# Side-chain replacements in a minibinder against a MarR-type protein

The target was the HTH marR-type domain-containing protein from Gemmatimonas.

Target sequence: MRASQHPAVVEFLDRFSAMMEPEGLPRPAGRMLGLFFVDGGPFTAEELSERLQISRSNVSTTVRLLESLGVVHRTRMPGERTDRFRLHDDPFVPMLQASVMRANRMRTLVRECRSALPASLKPAAQRLRPLEQFFGHAAEWLAGMAGAWPGGRRPRG

Starting minibinder: SFEEEEEEYMEYYEEALKSLEEMYEEFKEENGGDDDELFEELFEALKSRFRMNFLFFMVTFALREAEEEEEEEEE

All structures and binding effects described here were computed rather than measured and, however plausible, remain predictions.

## The first helix and the middle of the second

The binder mutant E5R/Y12W left predicted affinity essentially unchanged, so the starting design remained the parent. Neither residue at position 5 made lasting contact with the target. Y12 had lain against target F92, M145, A148, W149 and P150, hydrogen bonding to the M145 backbone. Tryptophan covered most of this largely nonpolar patch but lost the bond and the A148 contact.

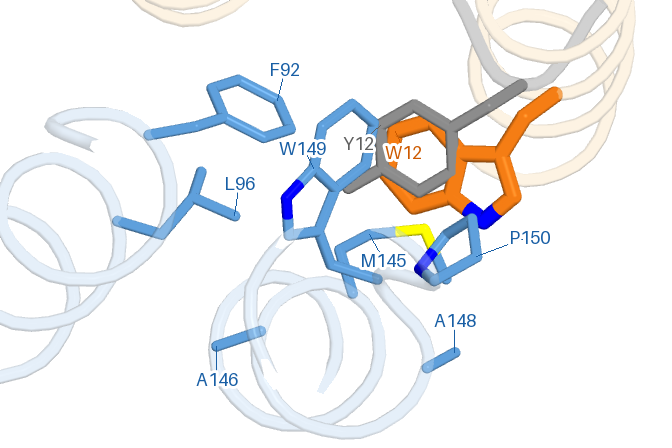
Y12W, with the old side chain in gray, the new one in orange and target residues, including F92, M145 and W149, in blue. Throughout, dashed lines are the polar contacts of just the one model drawn; the text goes by what most predictions agree on, which may be fewer bonds.

F27M/F50L was predicted to bind worse than the parent. Methionine at 27 retained target F134 and H137 but lost P130 and Q133, while leucine at 50 retained F92 and W141 but lost L96 and M145. Reduced coverage after the removal of either ring could have explained the decline.

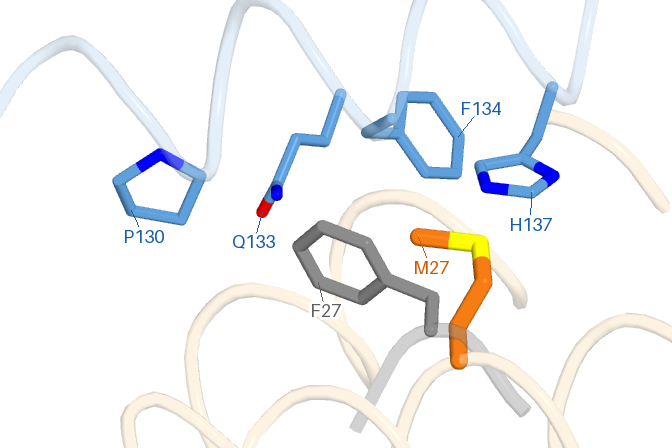
F27M beside target P130, Q133, F134 and H137.

Y12F/R49Q made no appreciable difference to predicted affinity and was not kept. Phenylalanine preserved the tyrosine's ring contacts without its hydrogen bond, suggesting that the hydroxyl was dispensable. Glutamine removed a positive charge near target R102 but only grazed target L69, against which R49 had rested, so a benefit and a cost may have cancelled.

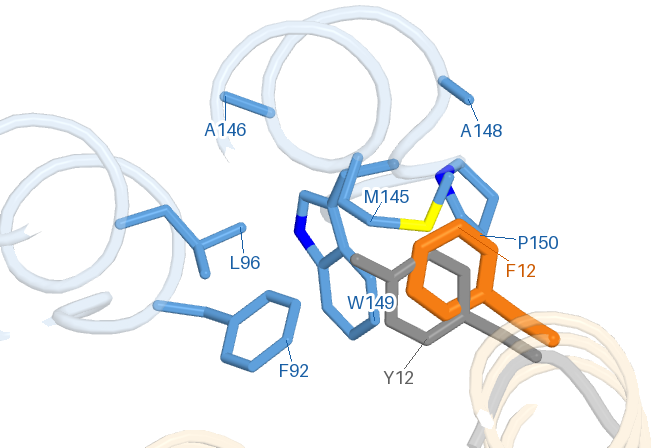
Y12F among target F92, M145, A148, W149 and P150.

With F39I/N53A, predicted affinity increased, and this mutant became the parent. Isoleucine kept target L131 and F134 while giving up P130. Alanine lay against target F92 and M95, as asparagine had, and binder F57 gained contact with target D90. Removing a polar amide from hydrophobic surroundings plausibly helped, although neither replacement was tested alone.

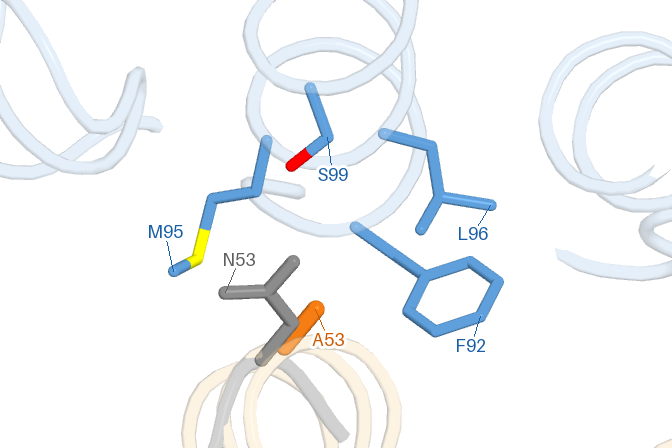
N53A beside target F92, M95, L96 and S99.

S1N/R51L decreased predicted affinity relative to this new parent. Position 1 had no stable target contact in either form. R51, however, had formed a salt bridge with target E23, and leucine found no lasting partner in its place. Loss of that charge pair was the likelier cause, though a salt bridge between binder E8 and target R153 also disappeared.

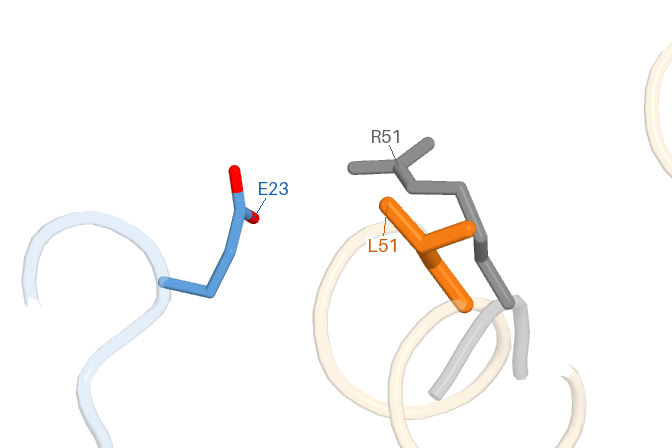
R51L and target E23.

The mutant Y12W/M23F was predicted to bind better and was carried forward as the parent. W12 retained all the tyrosine's neighbours, with its hydrogen bond going to the backbone of target A148 instead of M145. Binder M23 had touched target H137 and W141, whereas F23 lay against F134, H137 and A138, a surface suited to an aromatic ring. The neutral result of E5R/Y12W pointed toward F23 as the source of the gain, but tryptophan made different contacts here and may also have contributed.

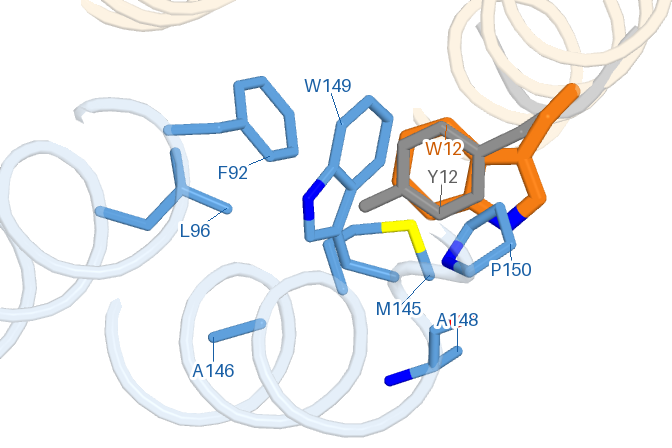
Y12W among target F92, M145, A148, W149 and P150.

## The second helix and the surface around target F92

L46H/F50L caused a large decrease in predicted affinity. Histidine at 46 met target F134 instead of L142, and leucine at 50 kept F92, L96 and W141 but lost M145. Both mutants containing F50L had thus lost M145 and fared poorly, consistent with a need for the larger ring. Placing a polar histidine among hydrophobic residues may have added to the cost.

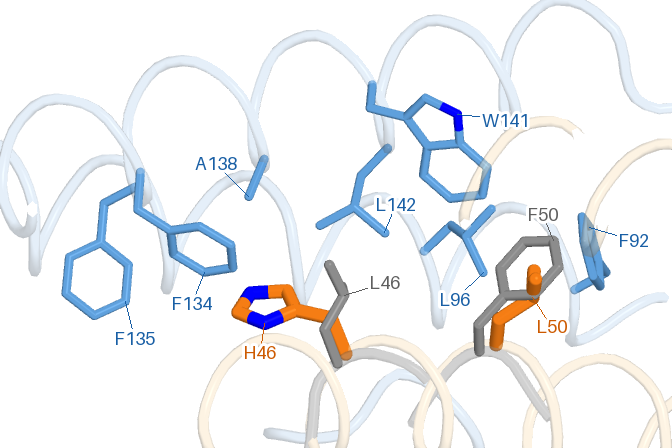
L46H/F50L with target F92, L96, F134, W141 and L142.

S48K/A53Y was predicted to bind worse. S48 had hydrogen bonded to both the side chain and backbone of target E23; lysine still touched that residue but bonded to the backbone of target P22. Tyrosine at 53 added contact with target L96 and hydrogen bonds to S99 and R102, while binder M52 and F57 lost target E23 and D90, respectively. The new bonds apparently failed to offset the disturbance around E23, or the cost of accommodating a bulky ring.

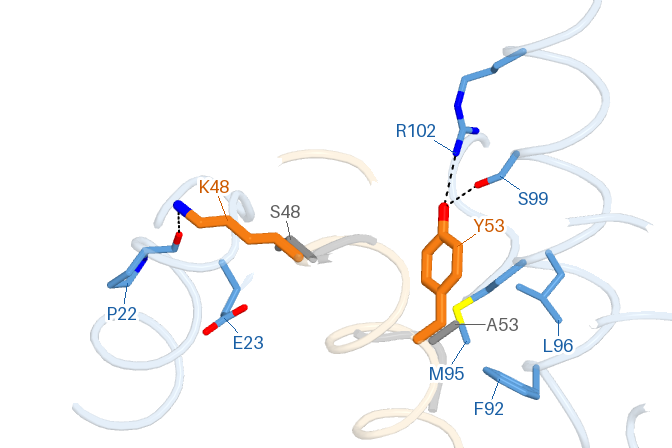
S48K/A53Y with target P22, E23, F92, M95, S99 and R102.

Predicted affinity held roughly steady with F57S/T60V, and the parent was retained. F57 had contacted target D90, F92 and W149; serine touched P91 and W149 and hydrogen bonded to the F92 backbone. Valine at 60 kept target P91 and added D89. Binder M58 and F61 also reached target W149, with F61 meeting D90 as well, so neighbouring side chains may have compensated for the missing ring.

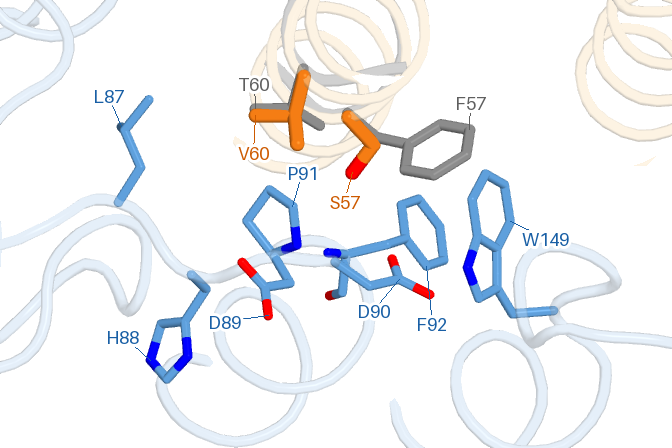
F57S/T60V beside target D89, D90, P91, F92 and W149.

R49M/L63W was predicted to bind far worse. Methionine removed the like-charge pairing with target R102 and exchanged target L69 for S99 and L142. Tryptophan at 63 kept target F37 and added V38. These local changes did not readily explain so large a decline. Further away, binder F23 and I39 both lost target F134, and I39 lost L131, suggesting an unfavourable shift despite new contacts elsewhere.

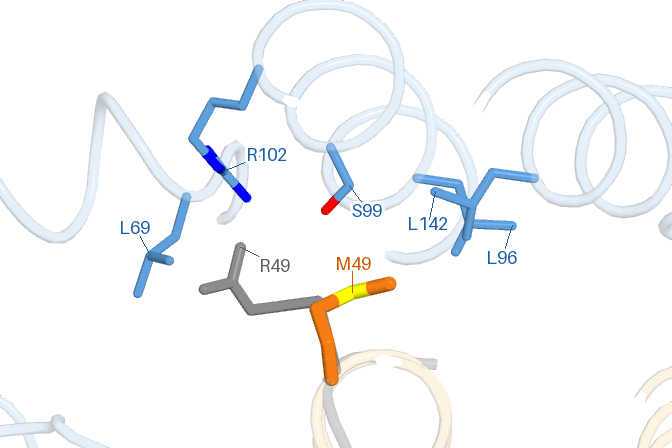
R49M among target L69, L96, S99, R102 and L142.

For F54L/F57W, predicted affinity decreased sharply. F54 had spanned target F92 and W149, but leucine reached only W149. Tryptophan at 57 kept both aromatic partners and lost D90, while binder Y9 lost W149. Since position 57 had tolerated serine in another mutant, the missing ring at 54 was a plausible cause, although crowding by tryptophan could not be excluded.

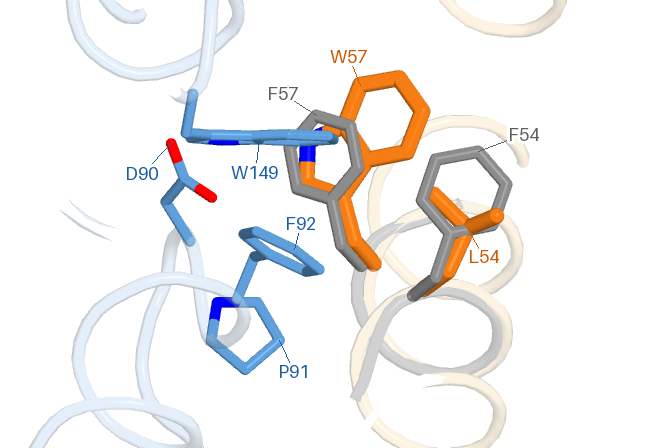
F54L/F57W with target D90, P91, F92 and W149.

The mutant L38F/F54D was predicted to bind much worse. Position 38 touched target L131 with either side chain, whereas aspartate at 54 lost W149 and made only marginal contact with F92. A short, charged side chain is a poor match for two aromatic rings. Together with the preceding mutant, this suggested that F54 was an important anchor.

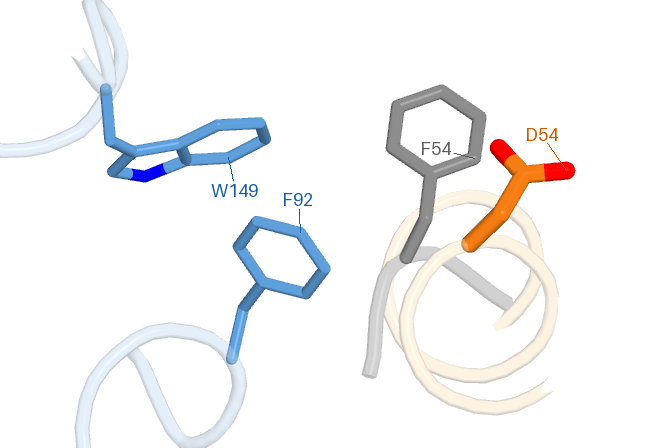
F54D beside target F92 and W149.

## The flanks of the second helix

L42F/R64F decreased predicted affinity. Phenylalanine at 42 retained target F134 and F135 and added M106 and L131. At 64, phenylalanine removed a positive charge near target R156 and rested against P155. Both changes looked favourable locally, so the contacts left this outcome unexplained.

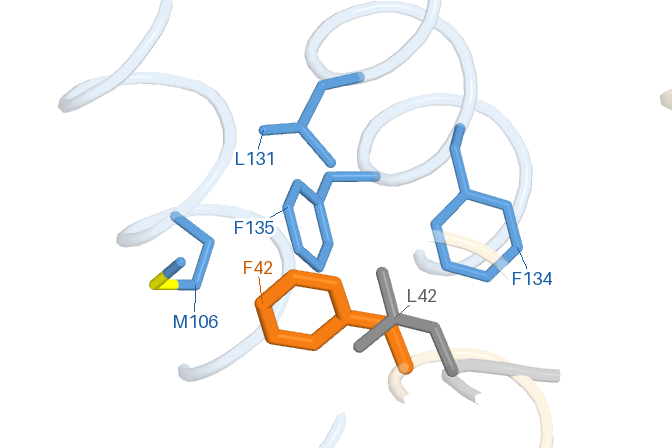
L42F among target M106, L131, F134 and F135.

A large decrease in predicted affinity accompanied R49K/F56Y. Lysine lost target L69 while keeping a positive charge near R102. F56 had occupied a hydrophobic pocket formed by target M20, L33, F37, V71 and M95, and tyrosine lost F37 and V71. The pocket may have accommodated a hydroxyl poorly, although lysine, which kept the repulsion without the packing, could have shared responsibility.

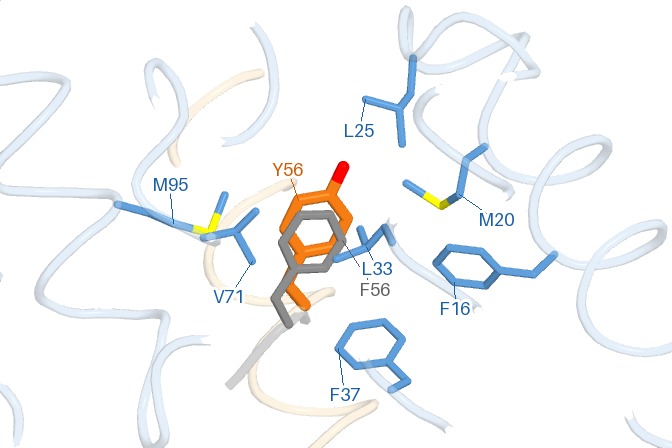
F56Y among target M20, L33, F37, V71 and M95.

A16S/L46V was predicted to bind about as well as the parent and was not adopted. Alanine and serine at 16 both only brushed target W141 and M145. Valine at 46 preserved the contact with target L142, which histidine had lost, and added F134. A smaller aliphatic side chain therefore seemed sufficient there.

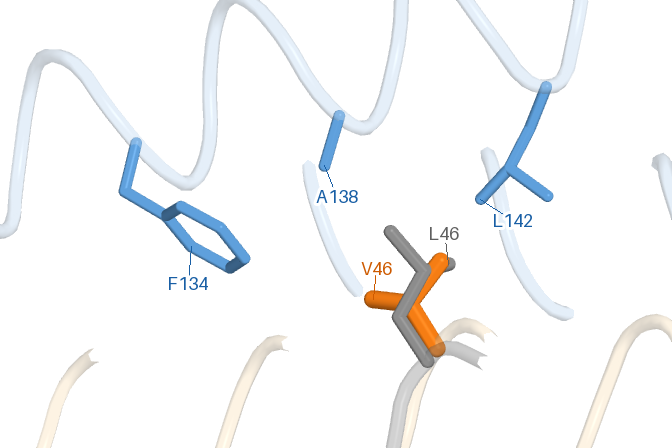
L46V beside target F134, A138 and L142.

With F57L/R64N, predicted affinity decreased. Leucine kept target F92 and W149 but lost D90, and asparagine removed the charge near target R156 while scarcely engaging it or D89. Binder F54 also lost target W149, and Y9 lost P150. Unlike serine at 57, leucine came with no new hydrogen bond or support from neighbours, which might explain the difference. Alternatively R64 mattered, since both mutants lacking it fared worse.

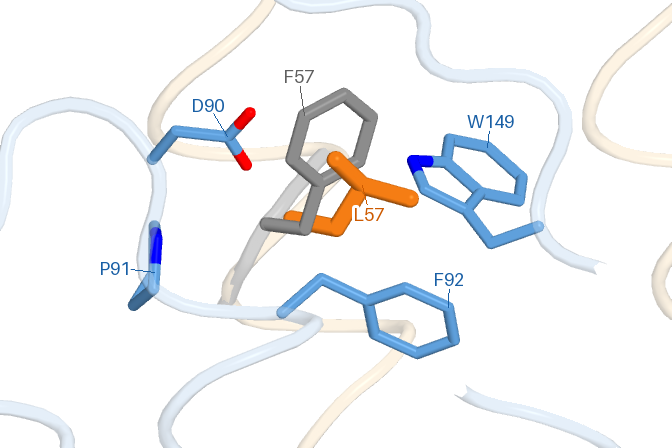
F57L with target D90, P91, F92 and W149.

## The interface as a whole

The best design carried Y12W/M23F/F39I/N53A. It was predicted to bind far better than the starting design, and its interface was modelled with confidence.

Final sequence: SFEEEEEEYMEWYEEALKSLEEFYEEFKEENGGDDDELIEELFEALKSRFRMAFLFFMVTFALREAEEEEEEEEE

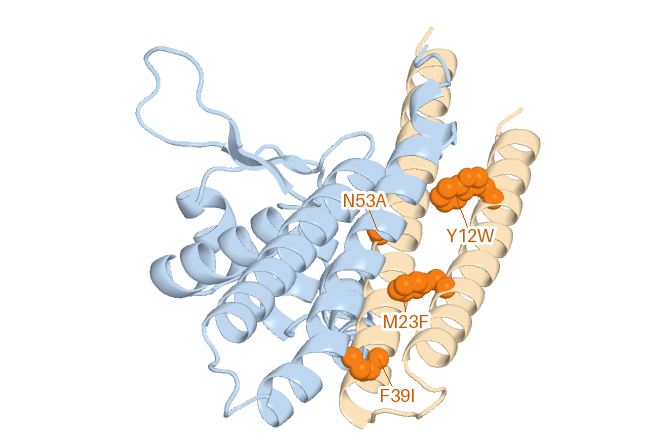
The final complex, with the target in pale blue, the binder in pale orange and the Y12W/M23F/F39I/N53A side chains as orange spheres.

Because replacements came in pairs, preferences at single positions remained inferences. The predictions favoured an aromatic core, with binder F50 against target F92, L96, W141 and M145, binder F54 spanning target F92 and W149, and binder F56 in the pocket lined by target M20, F37 and V71. Between these rings, a small nonpolar alanine suited position 53. Binder F23 and F27, supported by aliphatic I39, L42 and leucine or valine at 46, covered the target helix around F134. Position 12 accepted each aromatic residue tried, with tryptophan in the best design. At the polar edge, the predictions favoured keeping binder S48 and R51 as hydrogen-bonding and salt-bridging partners for target E23.

The predictions disfavoured mutants that removed the rings at binder positions 27, 50 or 54, put polar groups at 46, 54 or 56, or added bulk at 42, 53 or 63. Neither extra contacts nor removal of the apparent charge conflicts at binder R49 and R64 was enough to secure an increase in predicted affinity.